# Swapping side chains on a minibinder against a folate pathway enzyme

A tryptophan on a loop is the most distinctive residue of this site on 2-amino-4-hydroxy-6-hydroxymethyldihydropteridine pyrophosphokinase. Beside it lies a helical patch of leucines and alanine, bordered by charged side chains. The starting design, a 72-residue minibinder, faced this surface with two helices.

Target sequence: MIDVFLLLGSNLGDRKLLLNEAIERIEADVAPVLQASSVYETQSWGKTDAPDYLNQVLMLQTGLTAREVLRRILAIELLMGRRREEKWGSRTIDIDILFYGDAIIDEPDLKIPHPEMHKRRFTLEPLAELAPEFEHPGIKKNILRLKSELIDDLVVKKV

Starting binder: SLLAELLKVERRFRKRQRDFAAVTEDFSRHVKAQGGNPSADALQEFLNYVDFQNDMMAMDQARIAELRRLRQ

The predicted pose of the binder on its target:
């Protein structure tokens, strides 16, 4: 069994309802959710027409490969987007793989750890809630240390 | 019980069939909107989804068959 951390994001529609639906589908098709962070909101992105993003981190354990986890979360994103009237591939939920154990994977469509996570307060805040001492296998710093080194000054608050 | 488990897996299978049909219909509308010529990325995304759902439905069908056999 491998520890997997996922980042959920939603900024359209009933954002909390969509996060909850994603958790249900992840439990059905990926693995039981062992821990879920609080929901966090990023304030004042400068966007006028879209709501601010809500983010949440989940921790799972699975026997699936990283590629199989990706396959399943992509299917969930596609399914949850099916009610959009405008375009194929529109998303109501984003699901990103942050970590797959201590693996480092760098393939065109699968990069683990997520290559931008260490730069993003909206990722590190919920992740530090669940796993402050978890070591990033590439950078060799734990999550709390990565958060302390952020230069991102966006306000991210629990909601 | 074997009956409770069978009903649970059958419900899961029917839900998966409905989800699969809904996504297939959405893709068909997308293809029509693109003049029968969807992008390679859209086609690949749909084909990956089809492969995934076929695998999951096959697992459910196999489990249903096993449970029905055990209940005889």
């Amino acid at each position: 069994m491998i520890d997997v951390f996922l980042l959920l994001g939603s900024n359209l529609g009933d954002r909390k309802l969509l996060l909850n639906e994603a958790i249900e589908r992840i439990e059905a098709d990926v693995a039981p959710v062992l821990q879920a962070s609080s929901v966090y909101e990023t304030q004042s992105w400068g966007k006028t027409d879209a709501p601010d993003y809500l983010n949440q981190v989940l921790m799972l354990q699975t026997g699936l490969t990283a590629r199989e986890v990706l396959r399943r979360i992509l299917a969930i994103e596609l399914l949850m987007g099916r009610r959009r009237e405008e375009k194929w591939g529109s998303r109501t939920i984003d699901i990103d793989i942050l970590f797959y154990g201590d693996a480092i994977i760098d393939e065109p469509d699968l990069k683990i750890p997520h290559p931008e996570m260490h730069k993003r307060r909206f990722t590190l805040e919920p992740l530090a809630e669940l796993a402050p001492e978890f070591e990033h296998p590439g950078i060799k710093k734990n999550i709390l240390r990565l958060k302390s080194e952020l230069i991102d000054d966006l306000v991210v608050k629990k909601v | 019980s074997l009956l409770a488990e069978l009903l649970k897996v059958e419900r899961r299978f029917r839900k998966r069939q409905r989800d699969f049909a809904a996504v297939t219909e959405d893709f068909s509308r997308h293809v029509k909107a693109q003049g029968g010529n969807p992008s390679a990325d859209a086609l690949q995304e749909f084909l990956n989804y089809v492969d995934f759902q076929n695998d999951m439905m096959a697992m459910d069908q196999a489990r249903i068959a096993e449970l029905r056999r055990l209940r005889q």

All structures and binding changes described here came from computer prediction, with nothing measured at the bench. A script chose the swaps, and each variant was built on and compared with the incumbent, the best design up to that point.

## 1. M56Q

M56, on binder helix 2, only grazed target D29 and R72. With glutamine there, predicted affinity was far lower, and the starting design remained the incumbent. The variant had no reliably modelled pose. Methionine's hydrophobicity may have mattered, though its faint contacts did not explain so large a loss.

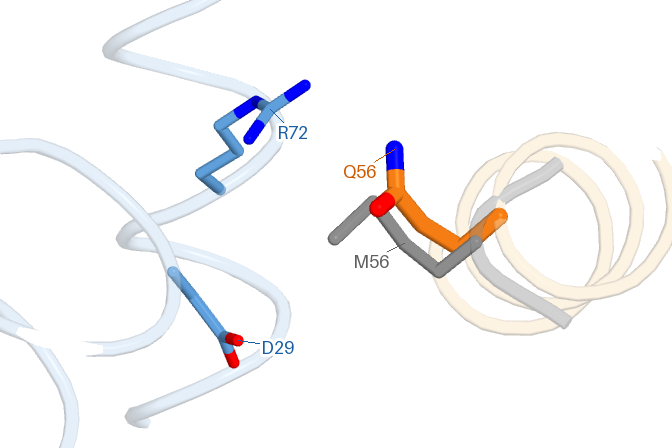
M56Q near target D29 and R72, with the old side chain gray, the new one orange and target residues blue. Here and below, any dashes link polar atoms that lie close in one sampled model; a bond that most other predictions lack is treated as absent in the text.

## 2. Y49R and M56L

On helix 2, Y49 rested against target A75 and L78, while M56 skimmed target D29 and R72. The pair was expected to hurt badly and was dropped. No trustworthy complex emerged. Putting a charge against a nonpolar patch was a plausible cause, but the leucine could also have contributed.

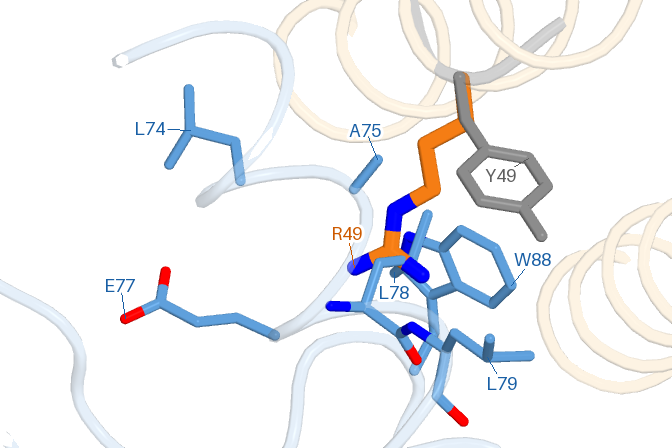
Y49R laid onto the earlier design's pose, with target residues including A75, L78, L79 and W88.

## 3. D26R

D26, on helix 1, made only glancing contact with target R82 and W88. Arginine raised predicted affinity greatly, and this variant became the incumbent. R26 hydrogen-bonded to the backbone of target L78 and L79 and lay against target G81. Carbonyls at the end of a helix often lack partners, and a long, positive donor probably satisfied them as aspartate could not.

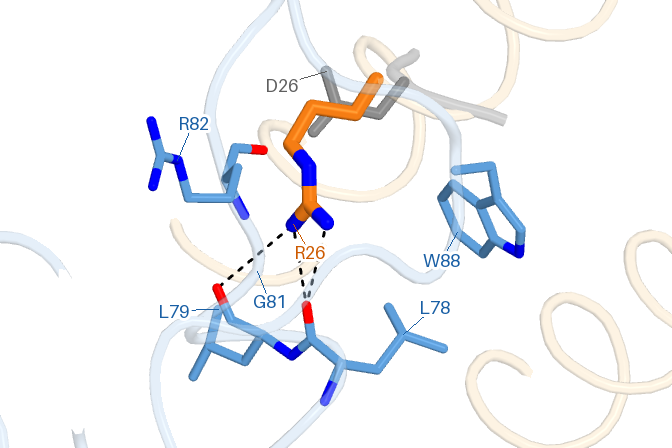
D26R with target L78, L79, G81, R82 and W88.

## 4. V23I and H30W

Both swaps enlarged helix 1 residues: V23 sat among target L78, L79 and W88, and H30 leaned on the same tryptophan. Predicted affinity fell steeply, so the incumbent stayed.

I23 kept valine's partners and W30 touched target K87 as well as W88, but binder R26 lost its hydrogen bond to target L79. Extra bulk at either position may have nudged the helix out of a close fit.

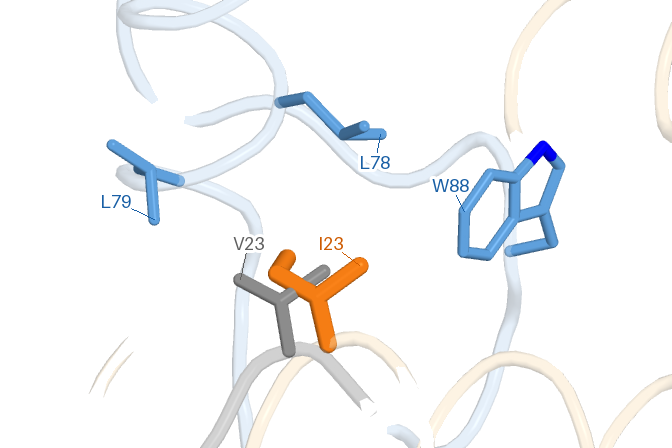
V23I among target L78, L79 and W88.

## 5. R12L and K15R

On helix 1, R12 had no lasting target contact, and K15 sat near the like charge of target R25. Together the swaps were expected to help, and both were carried forward.

R15 formed a salt bridge with target E24 and packed against target R25 despite their shared charge, while binder M56 settled onto target D29. L12 stayed clear of the target. Arginine's reach and flat, stackable end offered a likely explanation, although neither swap was tested alone.

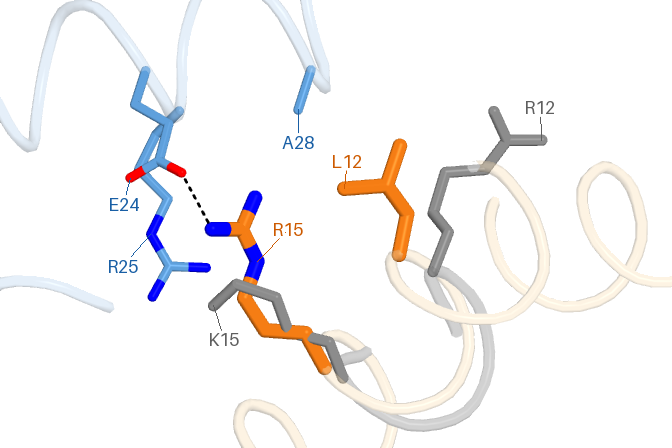
K15R and R12L, with target E24, R25 and A28.

## 6. E25A and Q34E

Neither E25 nor Q34, on binder helix 1, steadily engaged the target. Predicted affinity was essentially unchanged, and the swaps were not kept. The new residues also found no partners, which presumably made the charge changes unimportant.

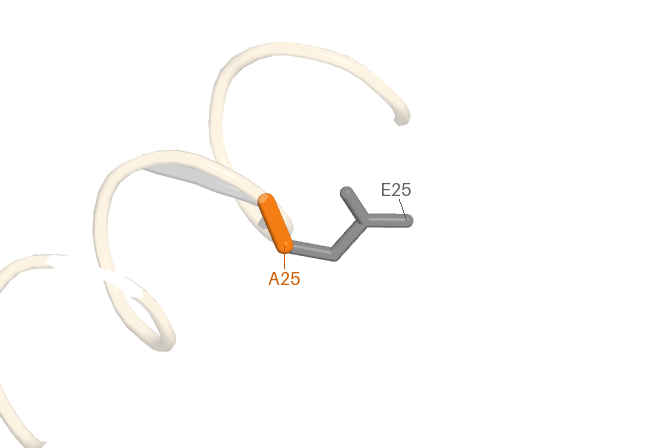
E25A, with no target residue near enough to draw.

## 7. D19L and F46Y

D19, on helix 1, formed a salt bridge with target R25 and touched target L79; F46, on helix 2, pressed against target W88. This variant had much lower predicted affinity than the incumbent and could not be placed with confidence. Leucine cannot make a salt bridge, and tyrosine's hydroxyl may have suited the tryptophan contact poorly. Either could have been responsible.

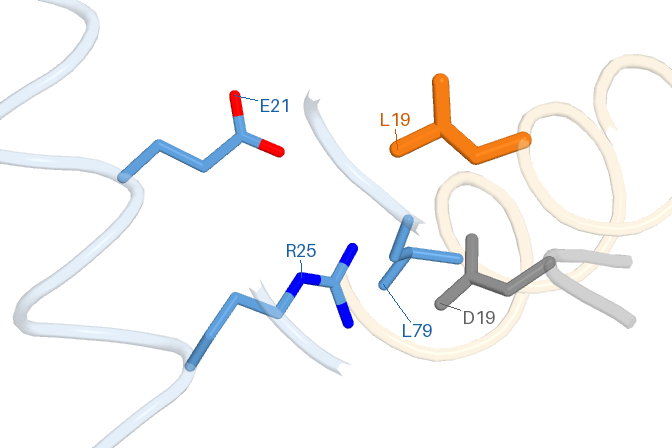
D19L near target E21, R25 and L79.

## 8. D51Y

D51, on helix 2, just brushed target R71. Tyrosine was expected to hurt and was not retained. Y51 engaged that arginine no more firmly. Elsewhere, binder Y49 gained contact with target L79, while binder D19 lost its packing and R26 its hydrogen bond to that leucine. The large ring may have shifted how the binder sat.

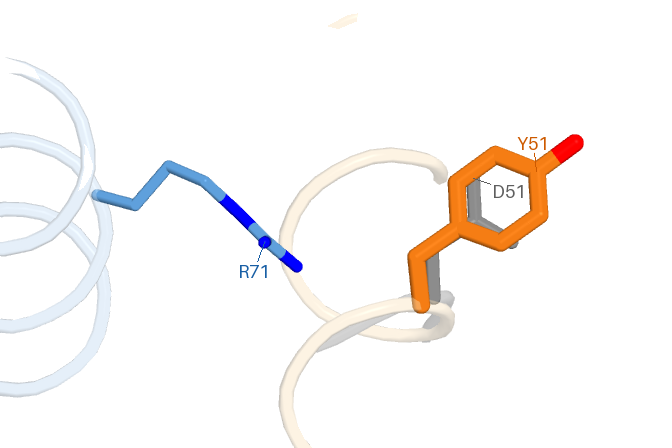
D51Y beside target R71.

## 9. R15Y and Y49I

R15, on helix 1, paired with target E24 and lay along target R25, while Y49, on helix 2, covered target A75 and L78. Predicted affinity was lower, leaving the incumbent in place.

Y15 packed against and hydrogen-bonded to target R25, but the salt bridge was gone. I49 kept the old partners and, like binder F52, reached target L79. However, binder V23 lost target L78, and R26 lost its bond to target L79. The added packing apparently failed to make up for these losses.

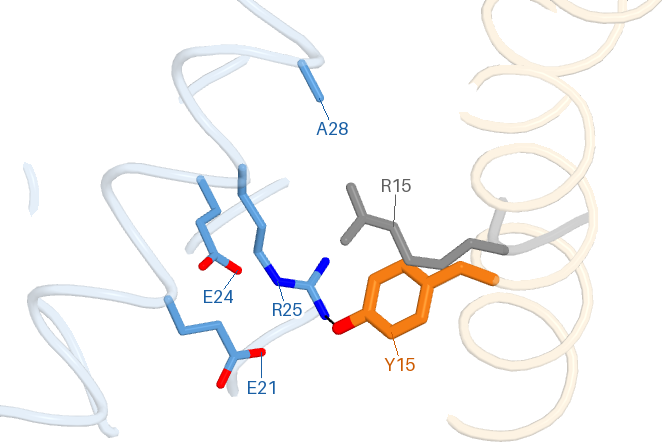
R15Y with target E21, E24, R25 and A28.

## 10. F27I and E45M

F27, on helix 1, lay against target W88. E45, on helix 2, hydrogen-bonded to that tryptophan, touched target L78 and formed a salt bridge with target R91. The combination was expected to hurt severely and was discarded.

I27 touched target L78 and W88, but M45 retained only the leucine contact. Binder V23, R26 and M56 also lost their packing against target W88, G81 and D29, respectively. Removing glutamate's polar interactions was a likely cause, though the swaps were not separated.

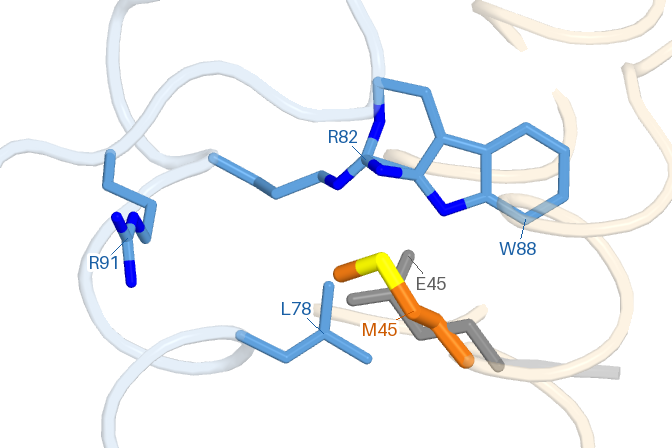
E45M with target L78, R82, W88 and R91.

## 11. A33K and P38V

A33, on helix 1, scarcely reached target E86, and P38, in the binder's loop, had no steady partner. Predicted affinity held about level, so the incumbent stood. K33 still only grazed target E86, forming no salt bridge despite the opposite charges, and V38 stayed out of the interface.

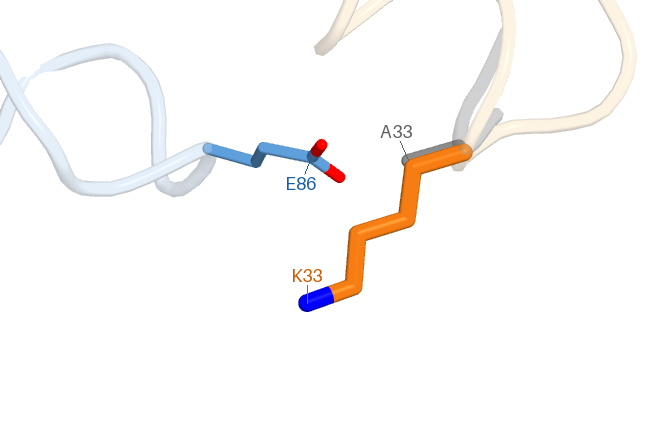
A33K near target E86.

## 12. R16A and F46R

R16, on helix 1, made a salt bridge with target D29, and F46, on helix 2, flanked target W88. Predicted affinity dropped far below the incumbent's, and the binder's placement became uncertain. Losing a charge pair, introducing a charge beside the tryptophan, or both could have accounted for this.

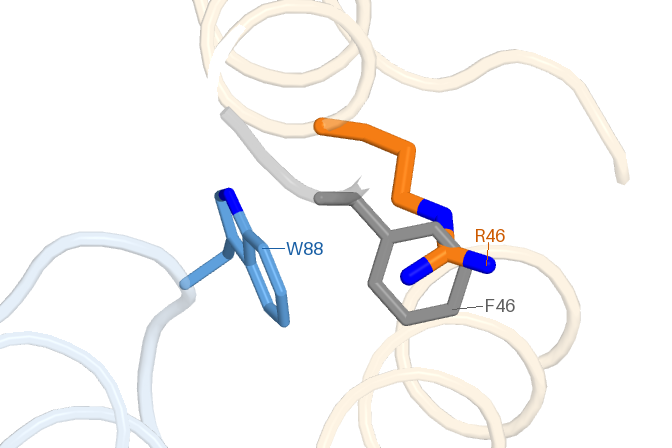
F46R beside target W88.

## 13. A33K

Here the swap at A33, the helix 1 residue on the fringe of target E86, came alone. It was expected to make no real difference and was not adopted. The lysine held no steady target contact, suggesting that it remained mobile in solvent.

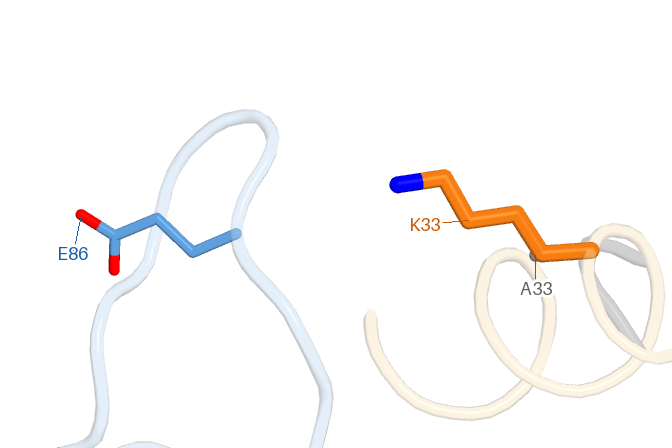
The single swap A33K, with target E86.

## 14. F20L and Q53S

F20 on helix 1 and Q53 on helix 2 both lacked persistent target contacts. Predicted affinity was higher with the smaller residues, and the variant took over as incumbent.

Neither L20 nor S53 engaged the target. Binder Y49 gained target L79, while E45 lost its packing against target L78 and F52 lost target R71. The binder's helices may have settled differently against each other, but the contacts gave no clear explanation.

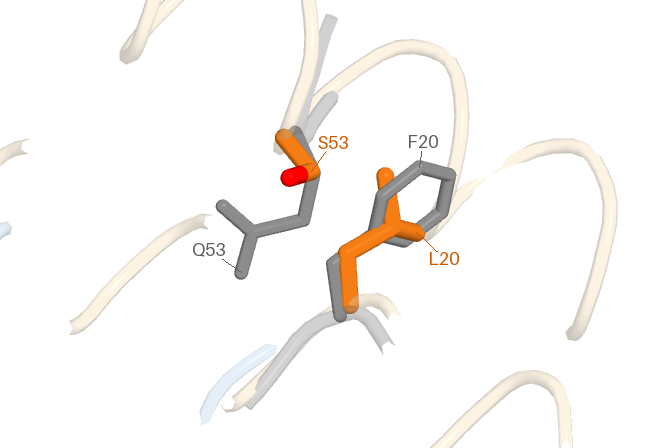
F20L and Q53S, with no target residue close enough to show.

## 15. D19W and M59Q

D19, on helix 1, paired with target R25 and touched target L79, whereas M59, on helix 2, had only marginal contact with target R72. These swaps were expected to hurt a great deal and were rejected.

W19 packed against both of aspartate's partners without the salt bridge. Binder R16 gained a hydrogen bond to the backbone of target A28 and F52 regained target R71, but R15 stopped packing against target R25. As in variant 7, the missing negative charge was a reasonable suspect, again confounded by a second swap.

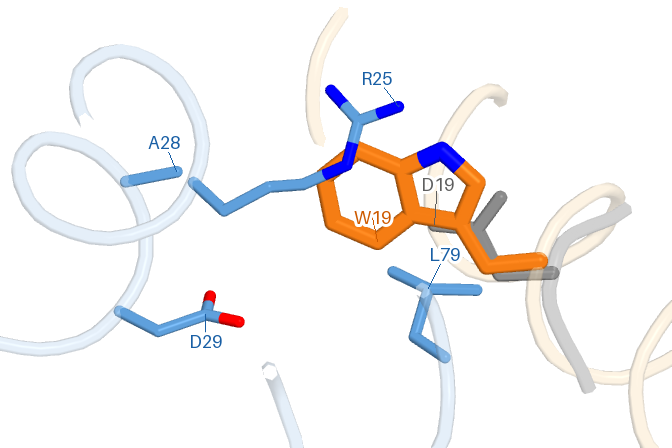
D19W with target R25, A28, D29 and L79.

## 16. F27Y and R29K

On binder helix 1, F27 contacted target W88 and R29 had no regular partner. Predicted affinity hardly moved, and the incumbent was kept. Y27 preserved the tryptophan contact and K29 reached target E86, while binder A42 lost its contact with target W88. Position 27 seemed to have room for a hydroxyl.

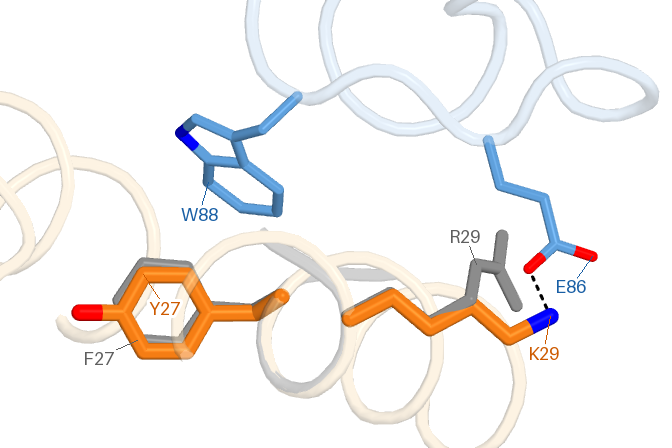
F27Y and R29K, with target E86 and W88.

## 17. F27L

This swap removed the aromatic ring that helix 1 residue F27 held against target W88. It was expected neither to help nor to hurt and was not carried forward. L27 still packed against the tryptophan, and binder E45 now did too. Hydrophobic contact apparently sufficed here, which pointed further toward E45M in variant 10, although isoleucine's different branching could also have mattered.

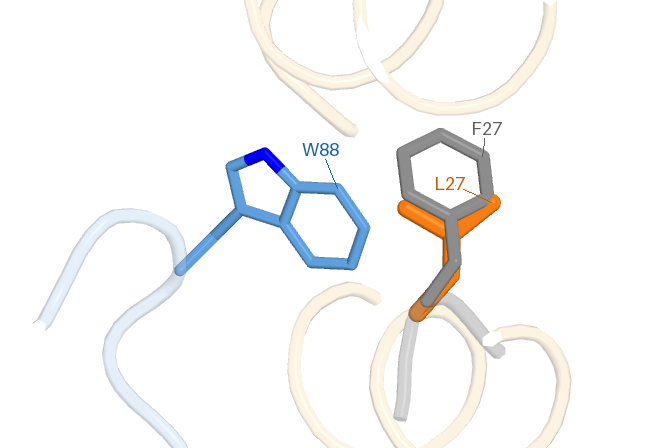
F27L against target W88.

## 18. D51A

Alanine replaced D51, the helix 2 residue at the edge of target R71. Predicted affinity was about the same, so the incumbent remained. A51 only skimmed the arginine, and binder A42 lost touch with target W88. Since the charge seemed dispensable, the loss with D51Y probably reflected tyrosine's bulk.

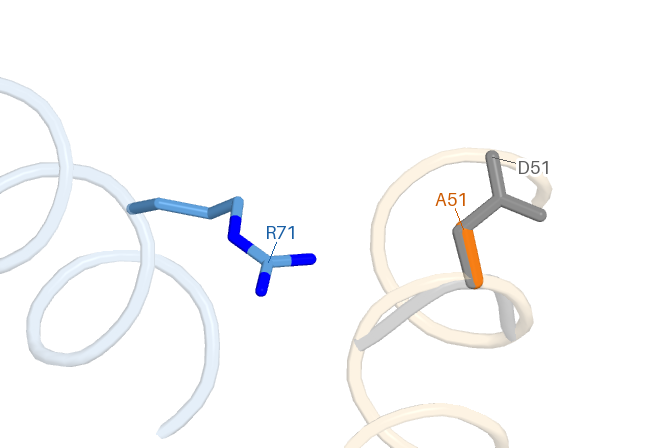
D51A beside target R71.

## The best design and what the predictions favored

Variant 14 was the best overall. It carried R12L, K15R, F20L, D26R and Q53S, had a confidently modelled interface, and was far above the start in predicted affinity.

Final binder: SLLAELLKVERLFRRRQRDLAAVTERFSRHVKAQGGNPSADALQEFLNYVDFSNDMMAMDQARIAELRRLRQ

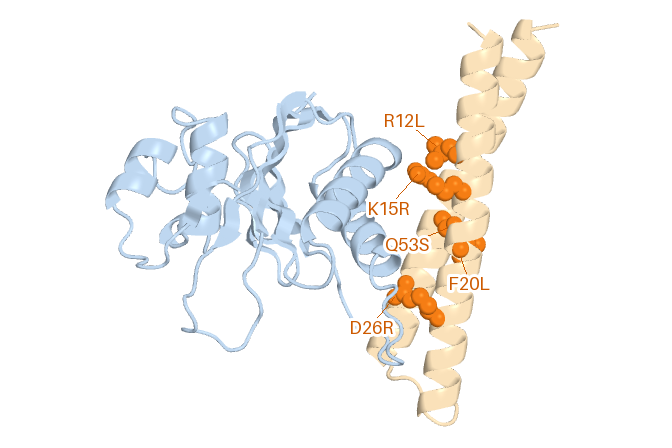
The final complex, with the target pale blue, the binder pale orange and side chains that differ from the start as orange spheres.

The predictions favored a closely fitting, largely nonpolar centre. Binder V23, F27, H30, A42 and F46 surrounded target W88, while V23, Y49 and F52 covered the patch of target A75, L78 and L79. Position 27 accepted phenylalanine, tyrosine or leucine, and position 56, against target R72, fared best as methionine.

Around that centre, they favored well-matched polar side chains. The clearest was arginine at 26, donating hydrogen bonds to the backbone of target L78 and L79. Binder arginines at 15 and 16 met target E24 and D29, and binder acids at 19, 45 and 55 met target R25, R91 and R71, with E45 also bonding to target W88. Support for these salt bridges came from paired swaps or, for D55, the modelled structure alone.

The predictions argued against glutamine at 56 and a large ring at 51. With less certainty, because the swaps came in pairs, they also favored avoiding extra bulk at 23 and 30, arginine in place of the aromatics at 46 and 49, and any trade of a salt bridge for hydrophobic contact.